Scientist: The starting design is an antibody Fv against the molybdopterin synthase sulfur carrier subunit from Gammaproteobacteria.

Target: MTIKVKYFASLQESFGRAEESVELENDITTVAELWQRLTGKDSGLPDNVLTAINMEYVKADARIKDGDEVAFFPPVTGG

Starting design: VH: QVQLVQSGAEVKKPGASVKVSCKAFGYTFTSSYIHWVRQAPGQGLEWVGWIDPKSGKTNYAQKFQGRVTMTRDTSISTAYMELSRLRSDDTAVYYCARDGYGTGLPYIWGQGTMVTVSS VL: DIQMTQSPSSVSASVGDRVTIACRASESKGVLENWYQQRPGKAPQLLIYAADNLLSGVPSRFSGSGSGTDFTLTINSLQPEDFATYYCQQQSFKTGTFGGGTKLEIK

Structure prediction before any mutation:
Amino acid sequence: MTIKVKYFASLQESFGRAEESVELENDITTVAELWQRLTGKDSGLPDNVLTAINMEYVKADARIKDGDEVAFFPPVTGG
Amino acid sequence: QVQLVQSGAEVKKPGASVKVSCKAFGYTFTSSYIHWVRQAPGQGLEWVGWIDPKSGKTNYAQKFQGRVTMTRDTSISTAYMELSRLRSDDTAVYYCARDGYGTGLPYIWGQGTMVTVSS
Amino acid sequence: DIQMTQSPSSVSASVGDRVTIACRASESKGVLENWYQQRPGKAPQLLIYAADNLLSGVPSRFSGSGSGTDFTLTINSLQPEDFATYYCQQQSFKTGTFGGGTKLEIK
Repeated sequence: MTIKVKYFASLQESFGRAEESVELENDITTVAELWQRLTGKDSGLPDNVLTAINMEYVKADARIKDGDEVAFFPPVTGG
Repeated sequence: QVQLVQSGAEVKKPGASVKVSCKAFGYTFTSSYIHWVRQAPGQGLEWVGWIDPKSGKTNYAQKFQGRVTMTRDTSISTAYMELSRLRSDDTAVYYCARDGYGTGLPYIWGQGTMVTVSS
Repeated sequence: DIQMTQSPSSVSASVGDRVTIACRASESKGVLENWYQQRPGKAPQLLIYAADNLLSGVPSRFSGSGSGTDFTLTINSLQPEDFATYYCQQQSFKTGTFGGGTKLEIK
């Protein structure tokens, strides 16, 4: 499946881009699985990183479908 | 340190316009939306709108459509809110706030700007 | 626009008390709910985002809960510095709407 990923605020710096198109394997179906694919790490989506699918906020277990736009927002930090 | 510093208090007559400034320090100005929120004396918080400093795109609460204009100057890391055709019930403290999550979450707040509208 | 109903509008309590403040949203799909504290003469400060995420530096006596349209802020063992006005806020992807506020006063 093909999806668009958008990164906000400090995540743009961390990922080195504001957005990208991603081809996903058929066994990647949730936001949490997408995050692991994008970071290349076994750690899951941090609880304080928020996610939206098609401009609606969702939880990490939300399912992704072909053509979705997924946005990630960094943790809210002090100072 | 992240900080927003606003322009000083304003006194205006009904029918006039006011432009409040909000200068950002300690972060990349274009990386976060700026919200404007107002508070009339003794009243609650009222969201006015936001501006995306990178693109200049805005989103205004319906109540303020047609009277509010939000702009920015990225060269001096400053956001502006202009409210026109002022009336006495526009008397309020106007806050700017940095967005914590890119949309809808005012997080780091300026000190506020008192705007008084009186005849 | 989303409507936010916050209750009670004021509450009188003593140091050491437990206080619960409620917030109800007119719709639930695709939105987040946040809590702010405003001390007299100061700008609001974010306490809790996305219903139950405590902002770094906020004392653990503050907690949030809820889902859908019904949310609560709980303050366990009130301290003198907690006497302030509290606002819920519903964050849709493009907008932010505040509740009417709850003034927490010393008894």

How does it sit?

Colleague: Every structure and binding outcome here is computed rather than measured. H: and L: mark the binder's heavy and light chains, target residues have no prefix, and numbering is sequential along each chain.

CDR-H3 reaches Tyr57 and the target's tail, from Pro74 to Gly78. L:Tyr49 and L:Leu55 also meet the tail at Val76, while L:Leu32 and L:Phe93 cover a largely hydrophobic patch formed by Leu50, Ala52, Met55, Tyr57 and Phe73. This design is our first incumbent, the best so far, on which the next variant is built.

Scientist: H:Tyr101 rests on Pro74, and L:Phe93 on Ala52, Met55, Tyr57 and Phe73. After H:Tyr101His + L:Phe93Asp, how well does it bind?

Colleague: Less well than before, by prediction. The variant has no reliable placement, so its contacts are unknown, though putting a carboxylate against a hydrophobic patch is a plausible cost.

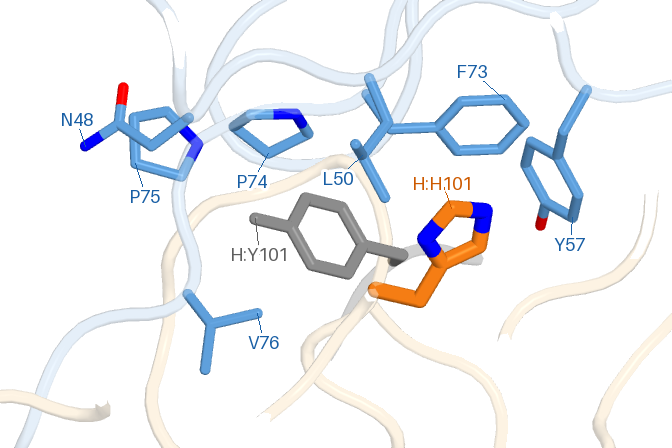
H:Tyr101His overlaid on the incumbent's pose near Pro74, with the old side chain gray, the new one orange and target residues blue. These views use one predicted model apiece and draw its polar contacts as dashes; only those that persist from model to model count as bonds in the text.

Scientist: L:Leu32 touches Leu50 and Tyr57, and the framework residue L:Tyr49 touches Val76. Would you expect L:Leu32Tyr + L:Tyr49Asn to destabilise the complex?

Colleague: Yes, it is likely destabilised. The pose is uncertain, but tyrosine may crowd the leucine's space, and asparagine offers Val76 little nonpolar surface.

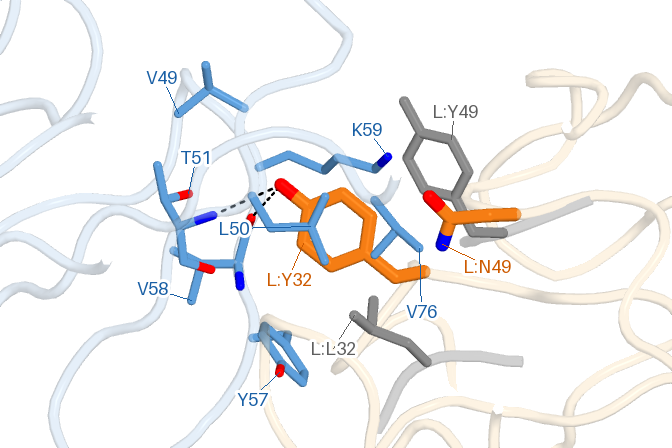
L:Leu32Tyr + L:Tyr49Asn, with Leu50, Tyr57 and Val76.

Scientist: H:Tyr107 lies against Val76 and hydrogen-bonds to the backbone of Thr77 and Gly78. H:Tyr101 meets Pro74, and L:Lys29 meets Glu56. With H:Tyr101Leu + H:Tyr107Pro + L:Lys29Val, would the complex be more or less stable?

Colleague: Less stable, the prediction says, and no clear binding mode emerges. Proline cannot reproduce tyrosine's hydrogen bonds and may distort the loop, although any of these mutations could contribute.

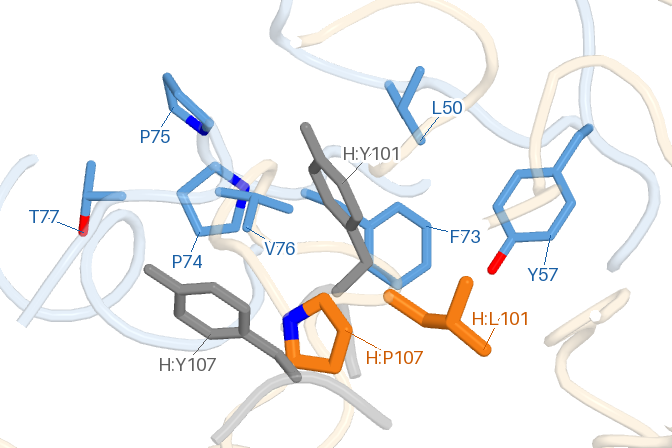
H:Tyr101Leu + H:Tyr107Pro overlaid on the incumbent's pose, with Pro74, Val76 and Thr77.

Scientist: Take the rings on Pro74, Val76 and the hydrophobic patch together. Does H:Tyr101Arg + L:Tyr49Asn + L:Phe93His make the association less stable?

Colleague: Yes, it is computed to be less stable, so the starting design remains the incumbent. Without a trustworthy pose, I can only suspect that these more polar replacements suit the nonpolar surfaces poorly.

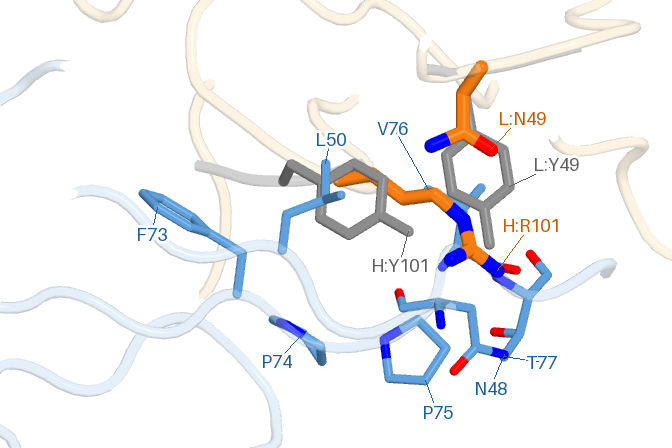
H:Tyr101Arg + L:Tyr49Asn overlaid on the incumbent's pose, with Pro74 and Val76.

Scientist: In CDR-H3, H:Gly100 has no steady contact, and its neighbour sits on Pro74. How well does it bind after H:Gly100Phe + H:Tyr101Asp?

Colleague: It is predicted to bind far better, and becomes the incumbent. H:Phe100 lies against Pro75 and Val76, and H:Asp101 reaches Ala9. L:Tyr49 gains a hydrogen bond to the Val76 backbone, while L:Gln91 loses its hydrogen bond and packing with Tyr57. Covering proline and valine with a ring plausibly helps, but the two mutations cannot be credited separately.

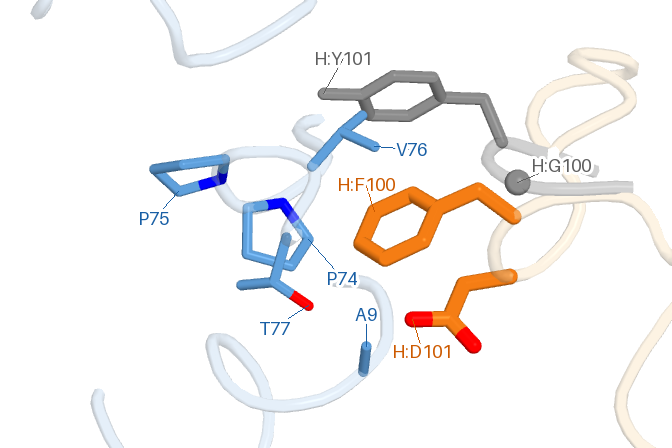
H:Gly100Phe + H:Tyr101Asp, with the old binder overlaid on the new pose beside Ala9, Pro75 and Val76.

Scientist: H:Phe100 now covers Pro75 and Val76, L:Phe93 spans its patch plus Glu56, and L:Gly96 has no regular partner. Would you expect H:Phe100Tyr + L:Phe93Leu + L:Gly96Ser to destabilise the complex?

Colleague: Yes, that is the prediction. H:Tyr100 keeps the packing and adds a hydrogen bond to the Pro75 backbone, and L:Ser96 makes no steady contact. L:Leu93 retains Met55 and Tyr57 but loses Ala52, Glu56 and Phe73. That reduced coverage may outweigh the new bond.

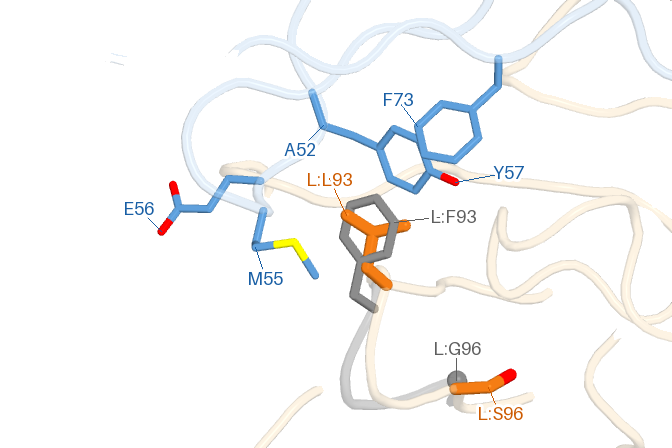
L:Phe93Leu + L:Gly96Ser, with Ala52, Met55, Tyr57 and Phe73.

Scientist: L:Leu32 contacts Leu50 and Tyr57, and L:Leu55 contacts Val76. If L:Leu32Asn + L:Leu55Trp went in, would the complex be more or less stable?

Colleague: Far less stable in the prediction, with no dependable pose. Asparagine probably sacrifices hydrophobic packing, and tryptophan may be too bulky beside Val76.

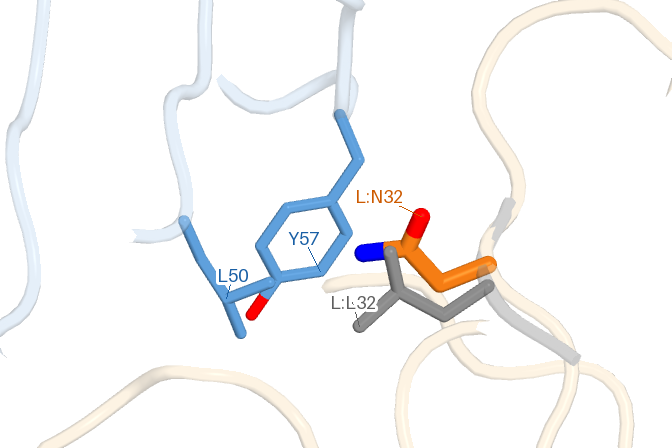
L:Leu32Asn, with Leu50 and Tyr57.

Scientist: H:Thr103 hydrogen-bonds through its backbone to Tyr57 and touches Phe73. L:Tyr49 touches Leu50 and Val76 and bonds to the backbone of Asn48 and Val76. L:Phe93 still covers its patch. Does H:Thr103Arg + L:Tyr49Asn + L:Phe93Tyr make the association less stable?

Colleague: Yes, the modelled association is much less stable, and its geometry is unresolved. Arginine may not fit, asparagine may not reach, and the added hydroxyl may be buried without a partner.

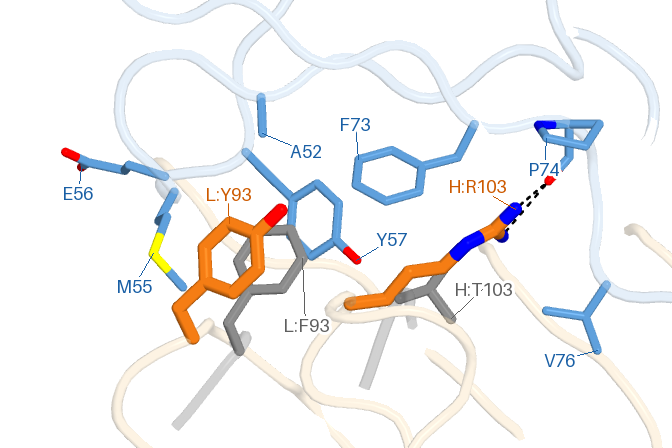
L:Phe93Tyr + H:Thr103Arg, with Met55, Tyr57 and Phe73.

Scientist: H:Asp101 meets Ala9, L:Gln91 grazes Tyr57, and L:Phe93 sits on the patch around Met55. How is binding after H:Asp101Trp + L:Gln91Asp + L:Phe93Trp?

Colleague: It is expected to be far weaker. The variant cannot be placed reliably, so crowding by the tryptophans, or a poorly solvated aspartate, is only a guess.

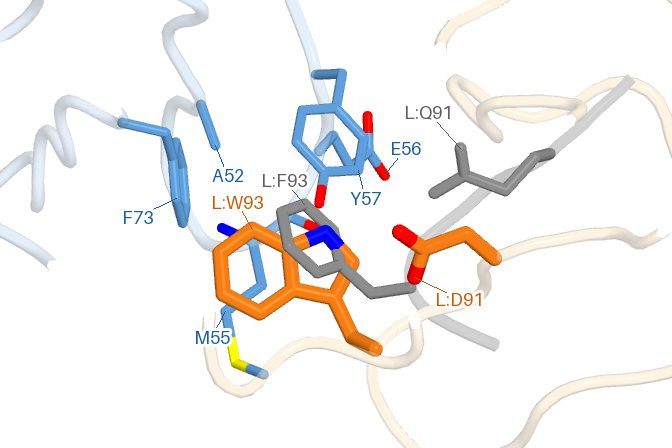
L:Phe93Trp + L:Gln91Asp, with Met55, Glu56 and Tyr57.

Scientist: H:Phe100 holds Pro75 and Val76, while L:Tyr49 engages Asn48, Leu50 and Val76. Would you expect H:Phe100Leu + L:Tyr49Trp to destabilise the complex?

Colleague: Yes, it is likely destabilised. H:Leu100 keeps only Val76. L:Trp49 touches Asn48 and Val76 but loses Leu50 and the hydrogen bonds. Elsewhere, H:Tyr107 bonds to the Gly79 backbone and L:Ser56 meets Thr77, but L:Gly30 loses its backbone bond with Tyr57, L:Asn53 leaves Asn48, and L:Phe93 leaves Ala52. The gains at the tail apparently fail to compensate.

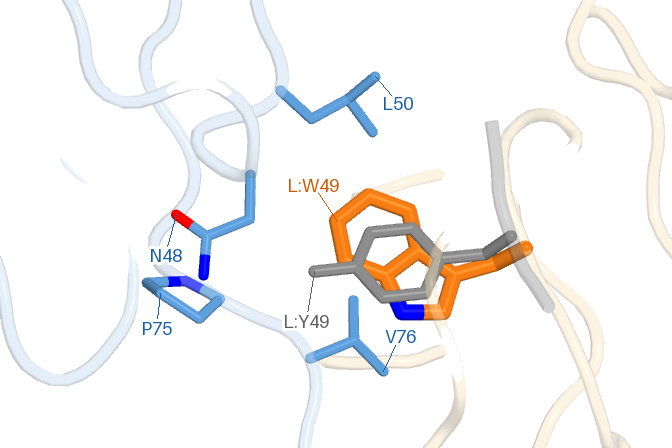
L:Tyr49Trp, with Asn48, Leu50 and Val76.

Scientist: H:Gly104 has no lasting contact, L:Leu55 touches Val76, and L:Gln91 skims Tyr57. Would H:Gly104Arg + L:Leu55Met + L:Gln91Leu leave the complex more or less stable?

Colleague: More stable, as computed, so all three pass into the incumbent. H:Arg104 just brushes the target's Met55, L:Met55 keeps Val76, and L:Leu91 still only skims Tyr57. These contacts do not explain the gain.

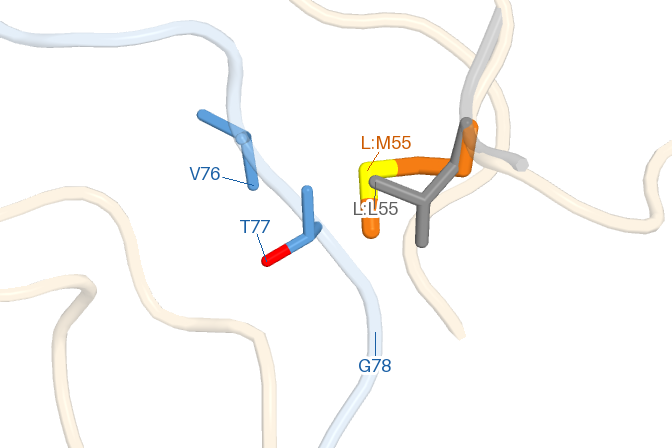
L:Leu55Met, with Val76, Thr77 and Gly78.

Scientist: Neither H:Ile34 in CDR-H1 nor H:Pro106 in CDR-H3 consistently touches the target. Does H:Ile34Met + H:Pro106Met make the association less stable?

Colleague: No, predicted stability is about the same, and the incumbent stays. Neither methionine finds a steady contact, which probably accounts for it.

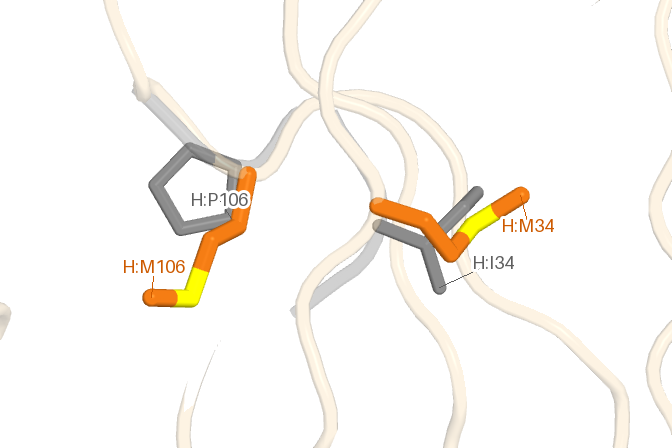
H:Ile34Met + H:Pro106Met, with no target residue close enough to draw.

Scientist: L:Met55 in CDR-L2 rests on Val76, and L:Gly96 still lacks a partner. After L:Met55Phe + L:Gly96Ser, how well does it bind?

Colleague: Better than before, by prediction, making this the incumbent. L:Phe55 extends along Val76, Thr77 and Gly78, whereas L:Ser96 has no steady contact. Broader coverage of the tail is a plausible reason, though serine could act indirectly through CDR-L3.

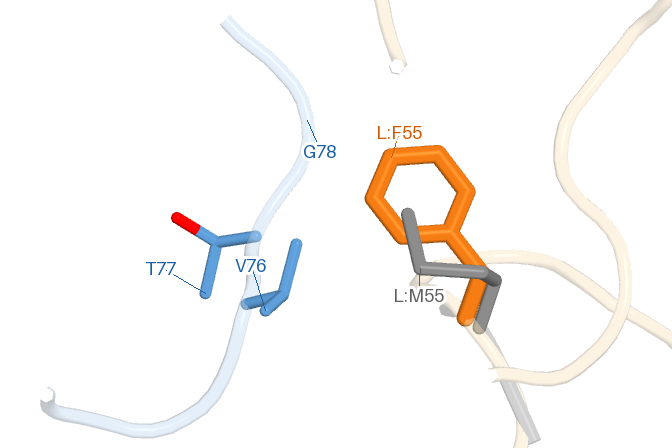
L:Met55Phe, with Val76, Thr77 and Gly78.

Scientist: L:Tyr49 lies against Leu50 and Val76 and bonds to the Val76 backbone, and L:Asn53 touches Asn48. Would you expect L:Tyr49Phe + L:Asn53Ser to destabilise the complex?

Colleague: Yes, I would expect so. L:Phe49 touches Asn48, Leu50 and Val76 without the hydrogen bond, and L:Ser53 only grazes Asp47. H:Asp101 gains Pro74 and H:Thr103 gains Leu50, but H:Phe100 loses Pro74, H:Leu105 loses Val76, and H:Tyr107 loses Gly78. The tyrosine hydroxyl may help position the tail, although this variant does not isolate it.

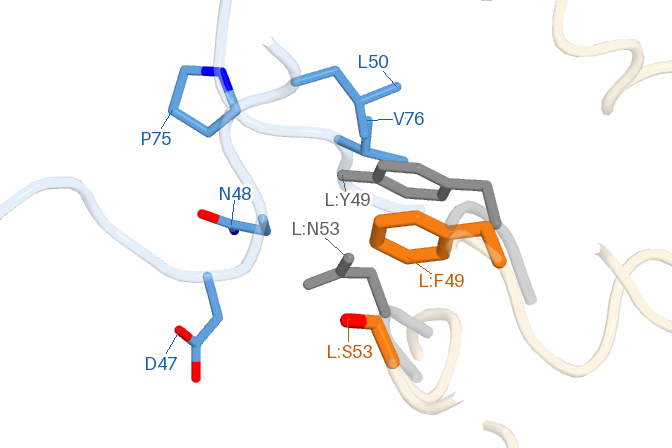
L:Tyr49Phe + L:Asn53Ser, with Asp47, Asn48, Leu50 and Val76.

Scientist: H:Arg104 brushes Met55, and H:Tyr107 rests on Gly78. If H:Arg104Leu + H:Tyr107Met went in, would the complex be more or less stable?

Colleague: Less stable, as modelled. H:Leu104 hardly reaches Tyr57, and H:Met107 makes only glancing contact with Val76 and Thr77. A flat ring may lie against glycine's exposed backbone better than a flexible chain does.

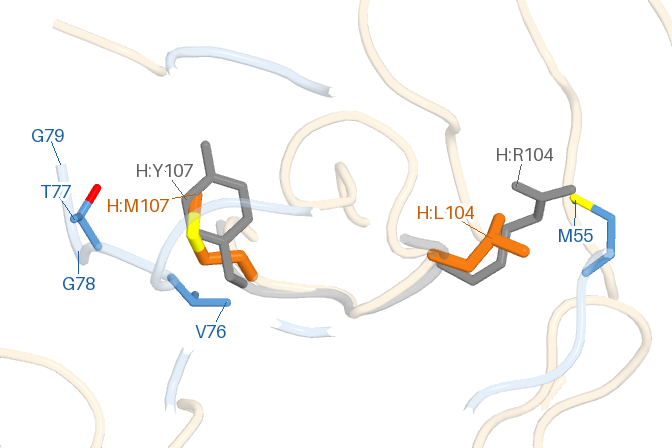
H:Tyr107Met + H:Arg104Leu, with Met55 and Val76 through Gly79.

Scientist: L:Asn53 meets Asn48, and L:Phe55 covers Val76 through Gly78. Does L:Asn53Leu + L:Phe55Leu make the association less stable?

Colleague: No, computed stability is about the same, so the incumbent stays. L:Leu53 meets Asp47, and L:Leu55 covers the same stretch as the ring, though H:Leu105 loses Val76 and H:Tyr107 loses Gly78. In this setting, covering the tail seems possible without an aromatic at that position.

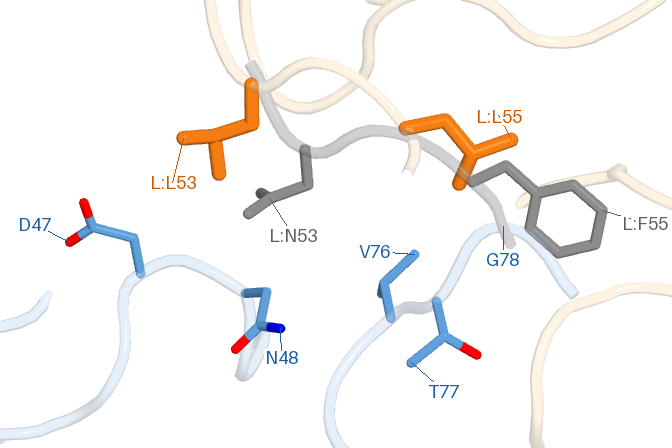
L:Phe55Leu + L:Asn53Leu, with Asp47, Asn48 and Val76 through Gly78.

Scientist: Which design is best overall?

Colleague: The one carrying H:Gly100Phe + H:Tyr101Asp + H:Gly104Arg + L:Leu55Phe + L:Gln91Leu + L:Gly96Ser. It is predicted to bind far better than the start, with moderate confidence in its interface.

Final design: VH: QVQLVQSGAEVKKPGASVKVSCKAFGYTFTSSYIHWVRQAPGQGLEWVGWIDPKSGKTNYAQKFQGRVTMTRDTSISTAYMELSRLRSDDTAVYYCARDFDGTRLPYIWGQGTMVTVSS VL: DIQMTQSPSSVSASVGDRVTIACRASESKGVLENWYQQRPGKAPQLLIYAADNLFSGVPSRFSGSGSGTDFTLTINSLQPEDFATYYCQQLSFKTSTFGGGTKLEIK

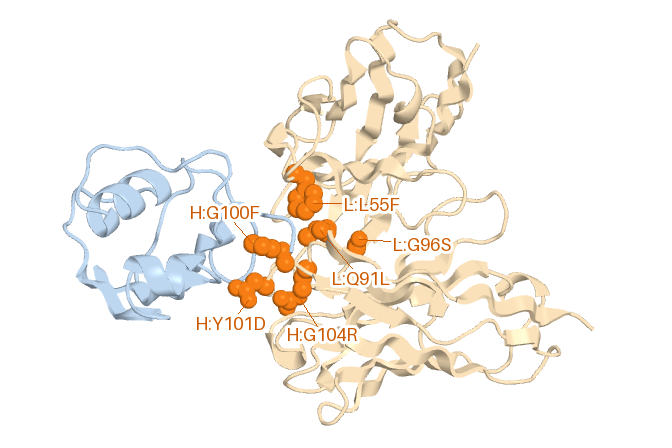
The final complex, with the target pale blue, the binder pale orange and side chains that differ from the start as orange spheres.

Scientist: So what does this target want from a binder?

Colleague: The predictions favor nonpolar coverage of two surfaces, supported by hydrogen bonds involving backbone. Along the tail, they favor an aromatic H:Phe100 over Pro74 through Val76, H:Leu105 on Val76, H:Tyr107 against Gly78, and L:Tyr49 with its hydroxyl available to the Val76 backbone. L:Phe55 covers Val76 through Gly78, though leucine may serve too. Nearby, H:Asp101 bonds to the Ala9 backbone.

On the patch around Tyr57, they favor the plain ring of L:Phe93 and the aliphatic L:Leu32, with H:Thr103 and L:Gly30 bonding to Tyr57 through their backbones.

They disfavor variants that put small polar residues on these hydrophobic surfaces, introduce tryptophan at the interface, or replace L:Phe93, L:Tyr49 or H:Tyr107. Since the mutations all come in combinations, each single-position preference remains an inference.